A site that mixes acidic side chains, hydrophobic patches and exposed backbone poses a problem of trade-offs. Covering its nonpolar surface is favorable, but each polar group stripped of water needs a new partner. Here the site belongs to a bacterial Ubiquitin Mut7-C domain-containing protein, and the binder is a 123-residue nanobody (VHH).

Target sequence: MPIITFNAFSFLQKKLKQKNIAYSNVTMDLAEGTCVSDLILGLGLTPGDVEVVFINGRVSSTNTIIADQDRIALVPHGTPGPYRVLLGFKNKQPDTLPRSE

Starting binder: QLQLVESGGGLVQAGGSLRLSCTASGFGATMGWFRQGPGKEREFVASIYVRDGSTYYADSVKGRFTISRDNAKNTLYLQMNSLKSEDTAVYYCAASVISMSYDQTSENNYAYWGKGTRVTVSS

The predicted pose of the binder on its target:
Amino acid sequence: MPIITFNAFSFLQKKLKQKNIAYSNVTMDLAEGTCVSDLILGLGLTPGDVEVVFINGRVSSTNTIIADQDRIALVPHGTPGPYRVLLGFKNKQPDTLPRSE
Amino acid sequence: QLQLVESGGGLVQAGGSLRLSCTASGFGATMGWFRQGPGKEREFVASIYVRDGSTYYADSVKGRFTISRDNAKNTLYLQMNSLKSEDTAVYYCAASVISMSYDQTSENNYAYWGKGTRVTVSS
Repeated sequence: MPIITFNAFSFLQKKLKQKNIAYSNVTMDLAEGTCVSDLILGLGLTPGDVEVVFINGRVSSTNTIIADQDRIALVPHGTPGPYRVLLGFKNKQPDTLPRSE
Repeated sequence: QLQLVESGGGLVQAGGSLRLSCTASGFGATMGWFRQGPGKEREFVASIYVRDGSTYYADSVKGRFTISRDNAKNTLYLQMNSLKSEDTAVYYCAASVISMSYDQTSENNYAYWGKGTRVTVSS
């Protein structure tokens, strides 16, 4: 059973807060073989809520199977390009996952 | 995707016992049983957290029903004892891919569902 670190940003935080789901550096257990789209649905979100998924600091497909110790970040639609730079995509190694607030 | 198939439903007399099975392609982080009686909304019956085996039951079934699992067979069980006519329902196996303790009784927190198995309790 994978154990992951989960972060959600911007408008996703409001949706998760309304459901009493933590959204910053959250450790959670996942079922074996869970892909990112399964996680999104399991959190009570829809595919339309999420524009970009980061796994270990790299942009990834929602079909990607999540592995043990993965760091997952969900970013909603409408995140501006400059805001993406502030989230930590400005360094020379773009696979660095931004820290949650 | 998780695939869930229930079995073991049938006709049973009041006061009797029945064990339901749910064969899964893999376990969720939380597994549960729900039921829908005639003309009623689907309701929570029992859940189990796969990591530590902790269980939670609806008040209407506490002391009569026991949820359990066999990890080697990927099978979830619901042992139903002291059955009553109000236990007549279609019973559904459900799975959530994440472990959450804040509302395991809400069907909206379970992403995967079986097609159900019918239990009829006669007098």

All structures and binding outcomes here are computed predictions, and none is measured in an assay. Numbering is sequential along each chain and follows no antibody scheme. Each candidate makes one replacement in the reference, the best design so far, which is initially the starting binder. CDR1, CDR2 and CDR3 are the nanobody's binding loops.

## Candidate 1: A29N

Binder A29, in CDR1, grazes target M1, D29, L30 and A31. A29N is predicted to weaken binding, so the reference stays. The model cannot place this candidate with confidence, which leaves no contacts to interpret. Asparagine may be too large for the space.

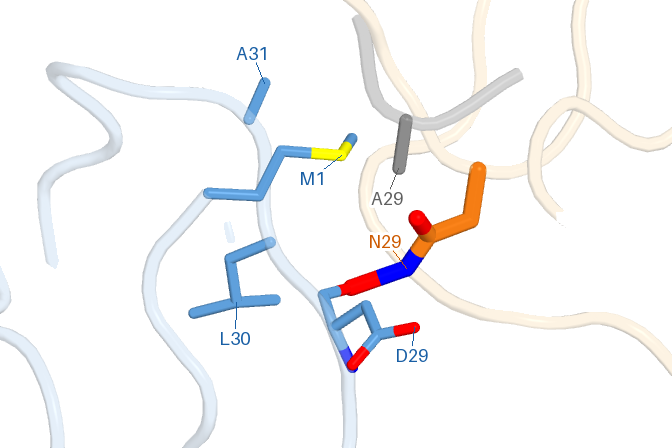
A29N beside target M1, D29, L30 and A31, with the old side chain gray, the new one orange and target residues blue. Dashes in these pictures mark polar contacts in a single prediction; the discussion ignores those that don't recur across predictions.

## Candidate 2: V97Y

Binder V97, in CDR3, forms a backbone-to-backbone hydrogen bond with target A31 and rests against target T34 and D38. In the model, V97Y renders the binder less sticky, and valine stays. No reliable pose emerges. A plausible reading is that the ring cannot fit where the two backbones come so close.

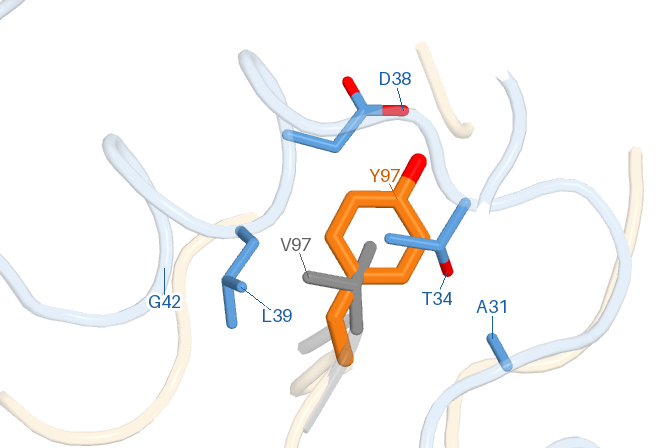
V97Y with target A31, T34, D38, L39 and G42.

## Candidate 3: A29Y

Tyrosine replaces binder A29, whose contact with target M1, D29, L30 and A31 is only light. Here's the takeaway for A29Y: predicted binding deteriorates, and the reference stands. The pose is again uncertain. Since both an amide and a ring fare worse than a methyl group, size is the likely issue.

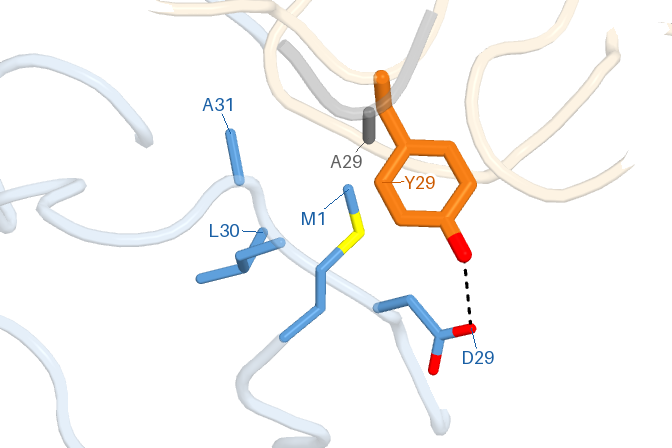
A29Y with target M1, D29, L30 and A31.

## Candidate 4: S96N

Binder S96, near the start of CDR3, has no consistent contact with the target. S96N strengthens predicted binding and enters the reference.

N96 lies against G42, in a target helix, and hydrogen-bonds to its backbone. Binder A111 also gains contact with that glycine and binder R51 with target M1, while binder Y102 leaves target I21. Glycine leaves its backbone accessible, and the longer asparagine probably spans a gap that serine cannot.

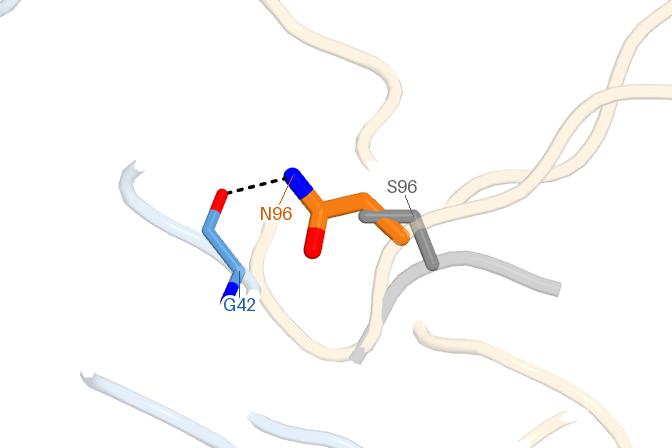
S96N with target G42.

## Candidate 5: A29Y with N96

In the new reference, binder A29 rests on target L30, and tyrosine again replaces it. A29Y is expected to make the binder less sticky, so alanine stays.

Y29 contacts target M1, D29, L30 and A31 and hydrogen-bonds to the L30 backbone, while binder Y112 gains a hydrogen bond to target D38. However, binder R51 loses its hydrogen bond to the target M1 backbone and its contact with I3, and binder I98 leaves target M28. The ring seems to win its contacts by displacing other parts of the interface.

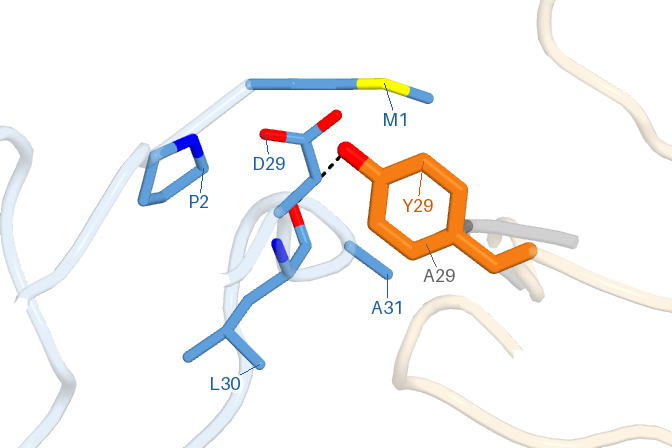
A29Y with target M1, P2, D29, L30 and A31.

## Candidate 6: G28T

Binder G28, in CDR1, only brushes target A31. The takeaway for G28T is that predicted binding improves greatly, and the reference now carries T28 and N96.

T28 itself merely skims target M1 and A31. Binder M100 gains contact with target V26, while binder V97 and I98 lose target T34 and M28, respectively. These contacts do not explain so large a gain. Threonine is much less flexible than glycine and may hold the loop in a suitable shape.

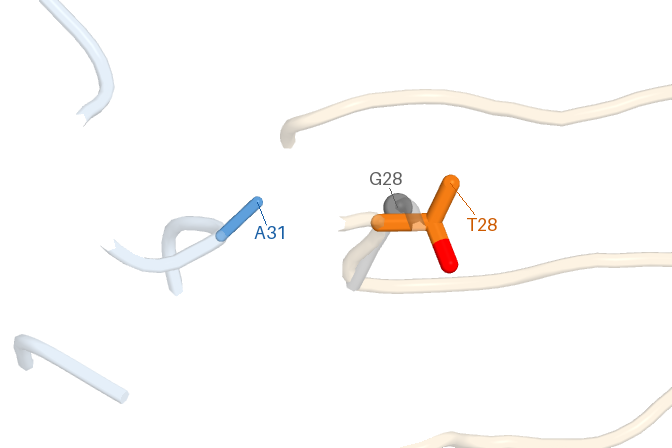
G28T with target A31.

## Candidate 7: Y112I

Binder Y112, at the end of CDR3, lightly touches D38 and L41 in the target helix. Y112I leaves predicted binding about unchanged and is not kept. I112 has no persistent target contact, and binder Y102 regains target I21. Position 112 appears peripheral.

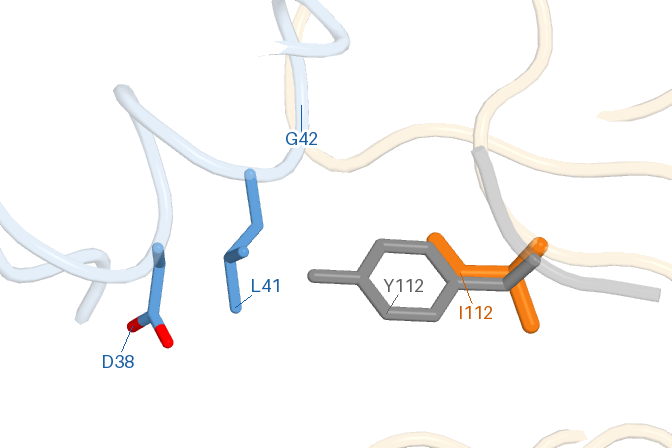
Y112I with target D38, L41 and G42.

## Candidate 8: Y49R

Binder Y49, in CDR2, sits against D29 on a target strand and hydrogen-bonds to it. Y49R makes the modelled binder stickier, and joins T28 and N96 in the reference.

R49 forms a salt bridge with target D29, and binder S99 now also packs against that aspartate. The gain probably comes from giving the carboxylate a second positive partner alongside binder R51.

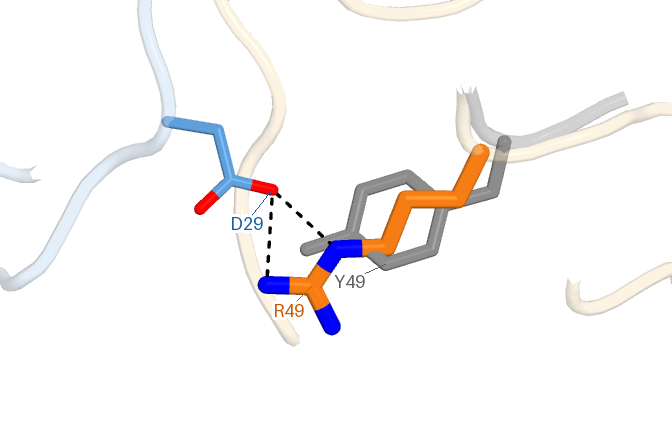
Y49R with target D29.

## Candidate 9: F27L

Binder F27, in CDR1, leans on E32 in a target loop. With F27L, computed binding holds steady, and the reference keeps phenylalanine. L27 only grazes target A31 and E32, and binder V97 loses its packing against that alanine. The ring's contact seems to be worth little.

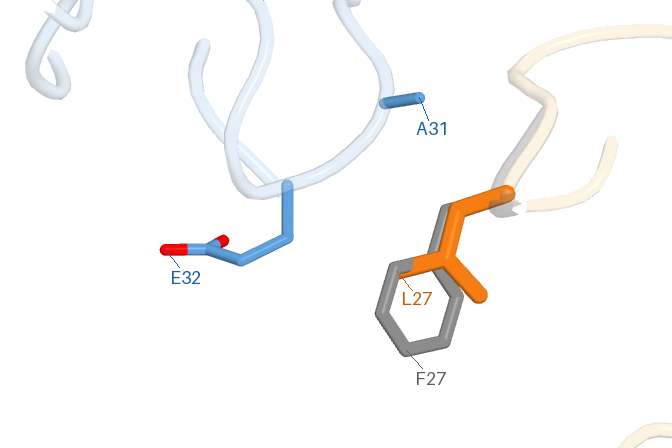
F27L with target A31 and E32.

## Candidate 10: R51L

Binder R51, in CDR2, lies across target M1, I3 and D29 and forms a salt bridge with the aspartate. R51L is predicted to weaken binding sharply and is dropped.

L51 touches only target M1. Binder A29 and V50 lose target L30 and M1, respectively, and binder Y102 loses a hydrogen bond to the target A22 backbone. Leucine offers the carboxylate no polar partner, and the missing salt bridge probably loosens the wider interface.

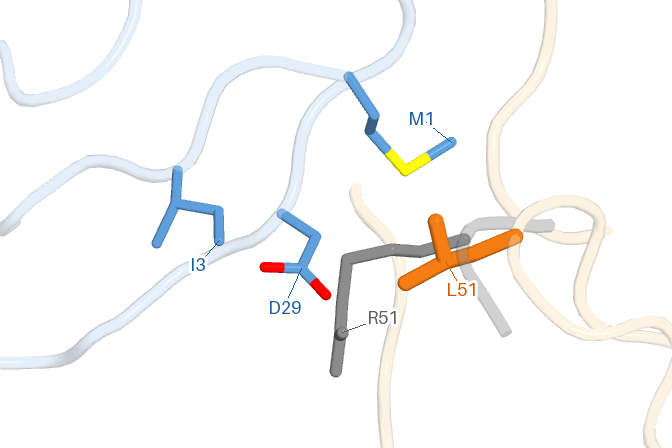
R51L with target M1, I3 and D29.

## Candidate 11: R51S

Serine now replaces the arginine that spans target M1, I3 and D29. In the prediction, R51S renders the binder less sticky, and arginine stays.

S51 hydrogen-bonds to target D29 but lacks the salt bridge and the packing, and binder S99 stops packing against the aspartate. Keeping a polar link may be why serine costs less than leucine.

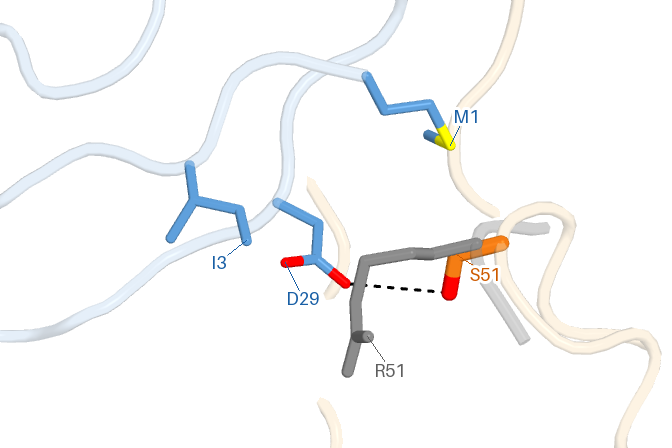
R51S with target M1, I3 and D29.

## Candidate 12: R51D

This replacement reverses the charge of binder R51, which pairs with target D29 and covers M1 and I3 nearby. Here's the takeaway for R51D: predicted binding deteriorates severely, and the reference stands.

D51 still touches target M1 but puts a negative charge close to target D29. Binder A29 shifts from target L30 to A31, and binder V50 and Y102 lose the same contacts as with leucine. Repulsion likely compounds the loss of the salt bridge.

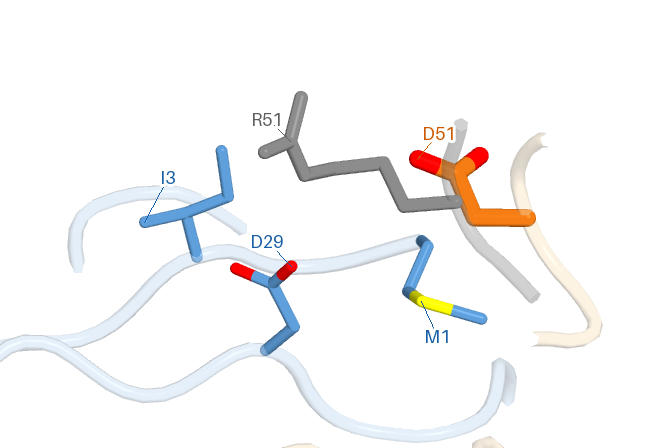
R51D with target M1, I3 and D29.

## Candidate 13: N96D

Binder N96 rests on target G42 and hydrogen-bonds to its backbone. N96D greatly weakens computed binding and is discarded.

D96 still touches the glycine, but the hydrogen bond is gone, as is the packing of binder F27 on target E32 and of binder S99 on target D29. Aspartate matches asparagine in size but has no side-chain donor, which suggests that this position needs to donate a hydrogen bond to a backbone carbonyl.

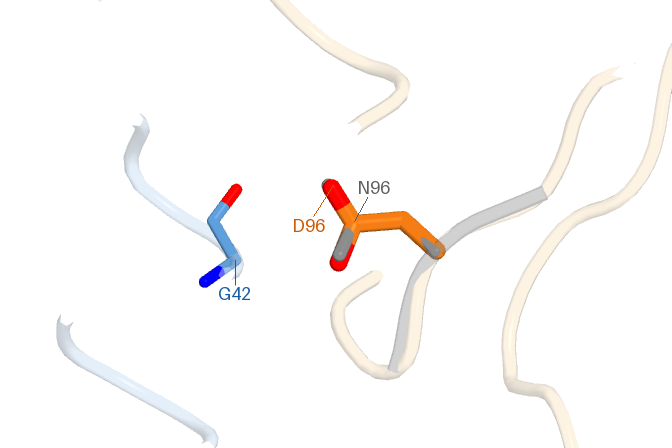
N96D with target G42.

## Candidate 14: Y102H

Binder Y102, in CDR3, lies against A22 in a target loop and hydrogen-bonds to its backbone. Y102H leaves the modelled binder about as sticky as before, and is not adopted. H102 makes no stable target contact, and binder F27 leaves target E32. The tyrosine's contacts therefore look dispensable.

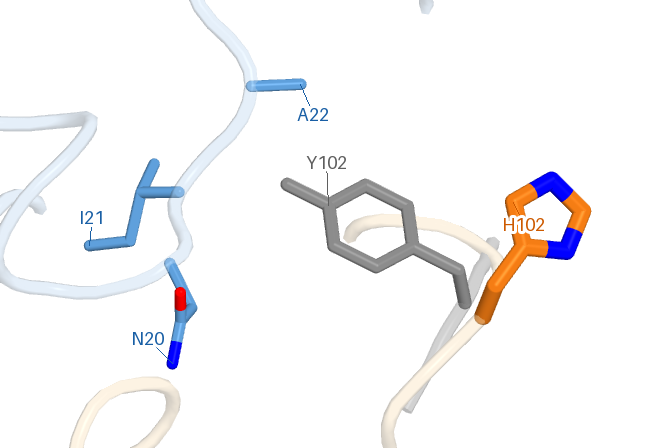
Y102H with target N20, I21 and A22.

## Candidate 15: R51K

Lysine replaces binder R51, which contacts target M1 and I3 and pairs with target D29. For R51K, predicted binding deteriorates, so arginine remains.

K51 keeps the salt bridge and target M1 but no longer packs against target I3 or D29, and binder R49 loses its own salt bridge. Binder A29 shifts from target L30 to A31, which binder V97 stops packing against, while binder Y112 picks up target L41 and the D38 backbone. Charge alone seems insufficient. Arginine's flat guanidinium group may help arrange both cations around the aspartate.

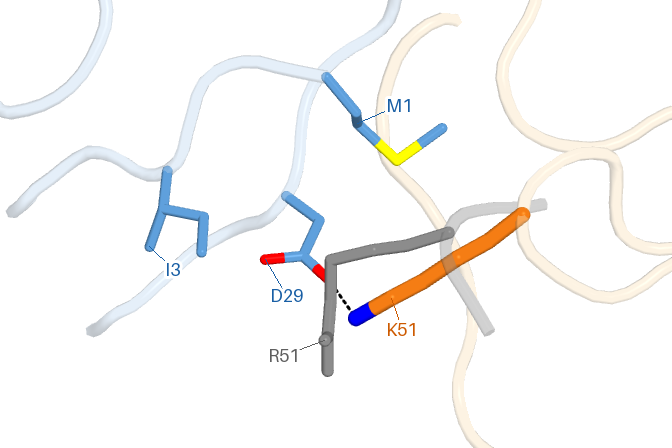
R51K with target M1, I3 and D29.

## Candidate 16: M100E

Binder M100, in CDR3, nestles against target I21 and M28. M100E is predicted to weaken binding greatly, and methionine stays.

E100 gives up those contacts and sits near the like charge of target D29. Binder A29 and S99 lose their packing on target L30 and D29, and binder Y102 loses its hydrogen bond to target A22. Lost hydrophobic burial and repulsion probably both contribute.

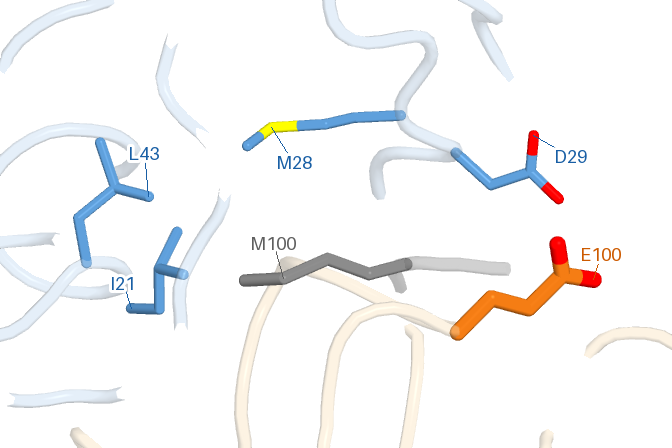
M100E with target I21, M28, D29 and L43.

## Candidate 17: S99K

Binder S99, in CDR3, sits against target D29, and their backbones share a hydrogen bond. In the model, S99K renders the binder far less sticky, and it is rejected.

K99 keeps both interactions and even adds a salt bridge to target D29, while binder A29 gains target A31. Yet binder R51 and V97 stop packing against target D29 and A31, respectively, and binder Y102 loses its hydrogen bond to target A22. A third long cation may crowd an aspartate already served by two arginines.

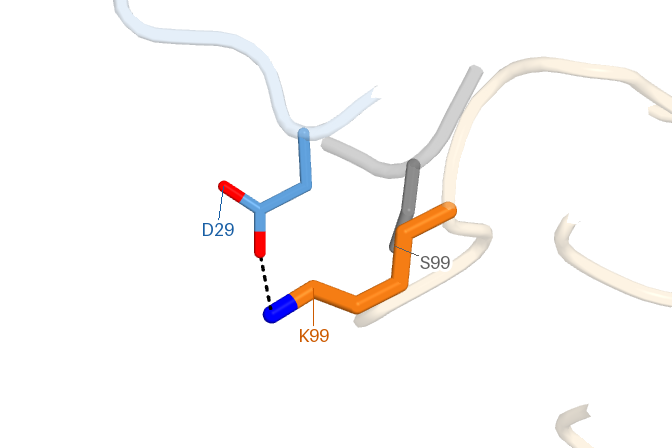
S99K with target D29.

## Candidate 18: S99A

Alanine removes the hydroxyl from binder S99, the backbone partner of target D29. The takeaway for S99A is that predicted binding holds steady, and serine stays in the reference.

A99 preserves the hydrogen bond and packing, although binder M100 and Y102 lose their packing on target I21 and A22. The position appears to rely on its backbone and a small side chain, with little need for the hydroxyl.

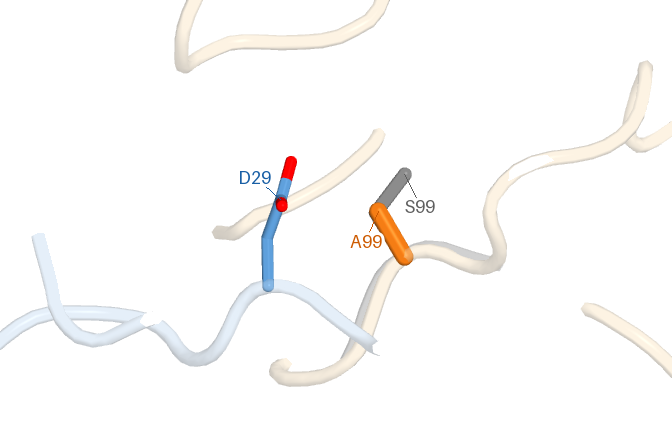
S99A with target D29.

## Candidate 19: F27H

Histidine replaces binder F27, whose ring lies on target E32. F27H leaves predicted binding essentially unchanged, and the reference stays. H27 only skims target A31 and E32, as leucine does, again suggesting a tolerant position.

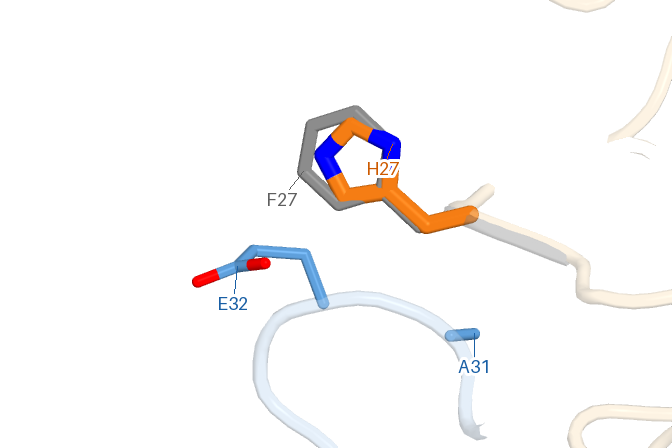
F27H with target A31 and E32.

## The final reference

The best design is candidate 8, which carries G28T, Y49R and S96N. It is predicted to bind far better than the starting binder, and its interface is modelled with confidence.

Final binder: QLQLVESGGGLVQAGGSLRLSCTASGFTATMGWFRQGPGKEREFVASIRVRDGSTYYADSVKGRFTISRDNAKNTLYLQMNSLKSEDTAVYYCAANVISMSYDQTSENNYAYWGKGTRVTVSS

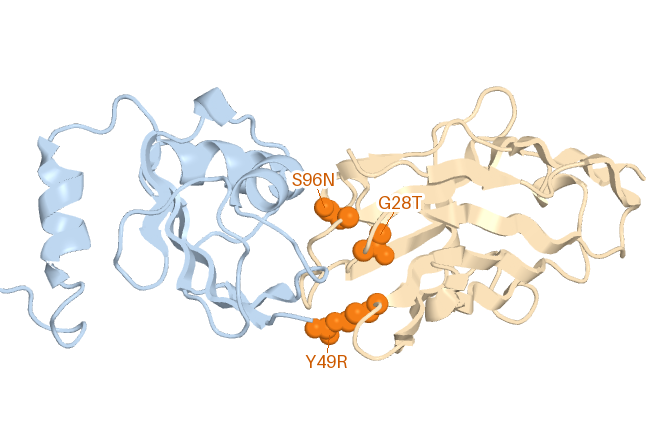
The final complex, with the target pale blue, the binder pale orange and the side chains changed by G28T, Y49R and S96N as orange spheres.

## What this target wants

The predictions favor arginines at binder positions 49 and 51, both paired with target D29, with R51 also covering target M1 and I3. They favor a CDR3 that pairs backbone to backbone with target A31 and D29, through a compact valine at 97 and a small serine or alanine at 99.

The preferred model covers the nonpolar surface with hydrophobic side chains: binder I98 on target L30, L39, G42 and L43, and binder M100 on target I21 and M28. Binder position 96 does best with asparagine, which can donate a hydrogen bond to the target G42 backbone. Threonine is strongly preferred to glycine at binder 28, possibly for loop shape. Binder positions 27, 102 and 112 tolerate the replacements tried.

The predictions disfavor larger side chains at binder 29, 97 and 99, acidic ones at 51, 96 and 100, and even lysine in place of R51. An added hydrogen bond or salt bridge is not expected to help if it comes at the cost of the contacts that anchor the interface.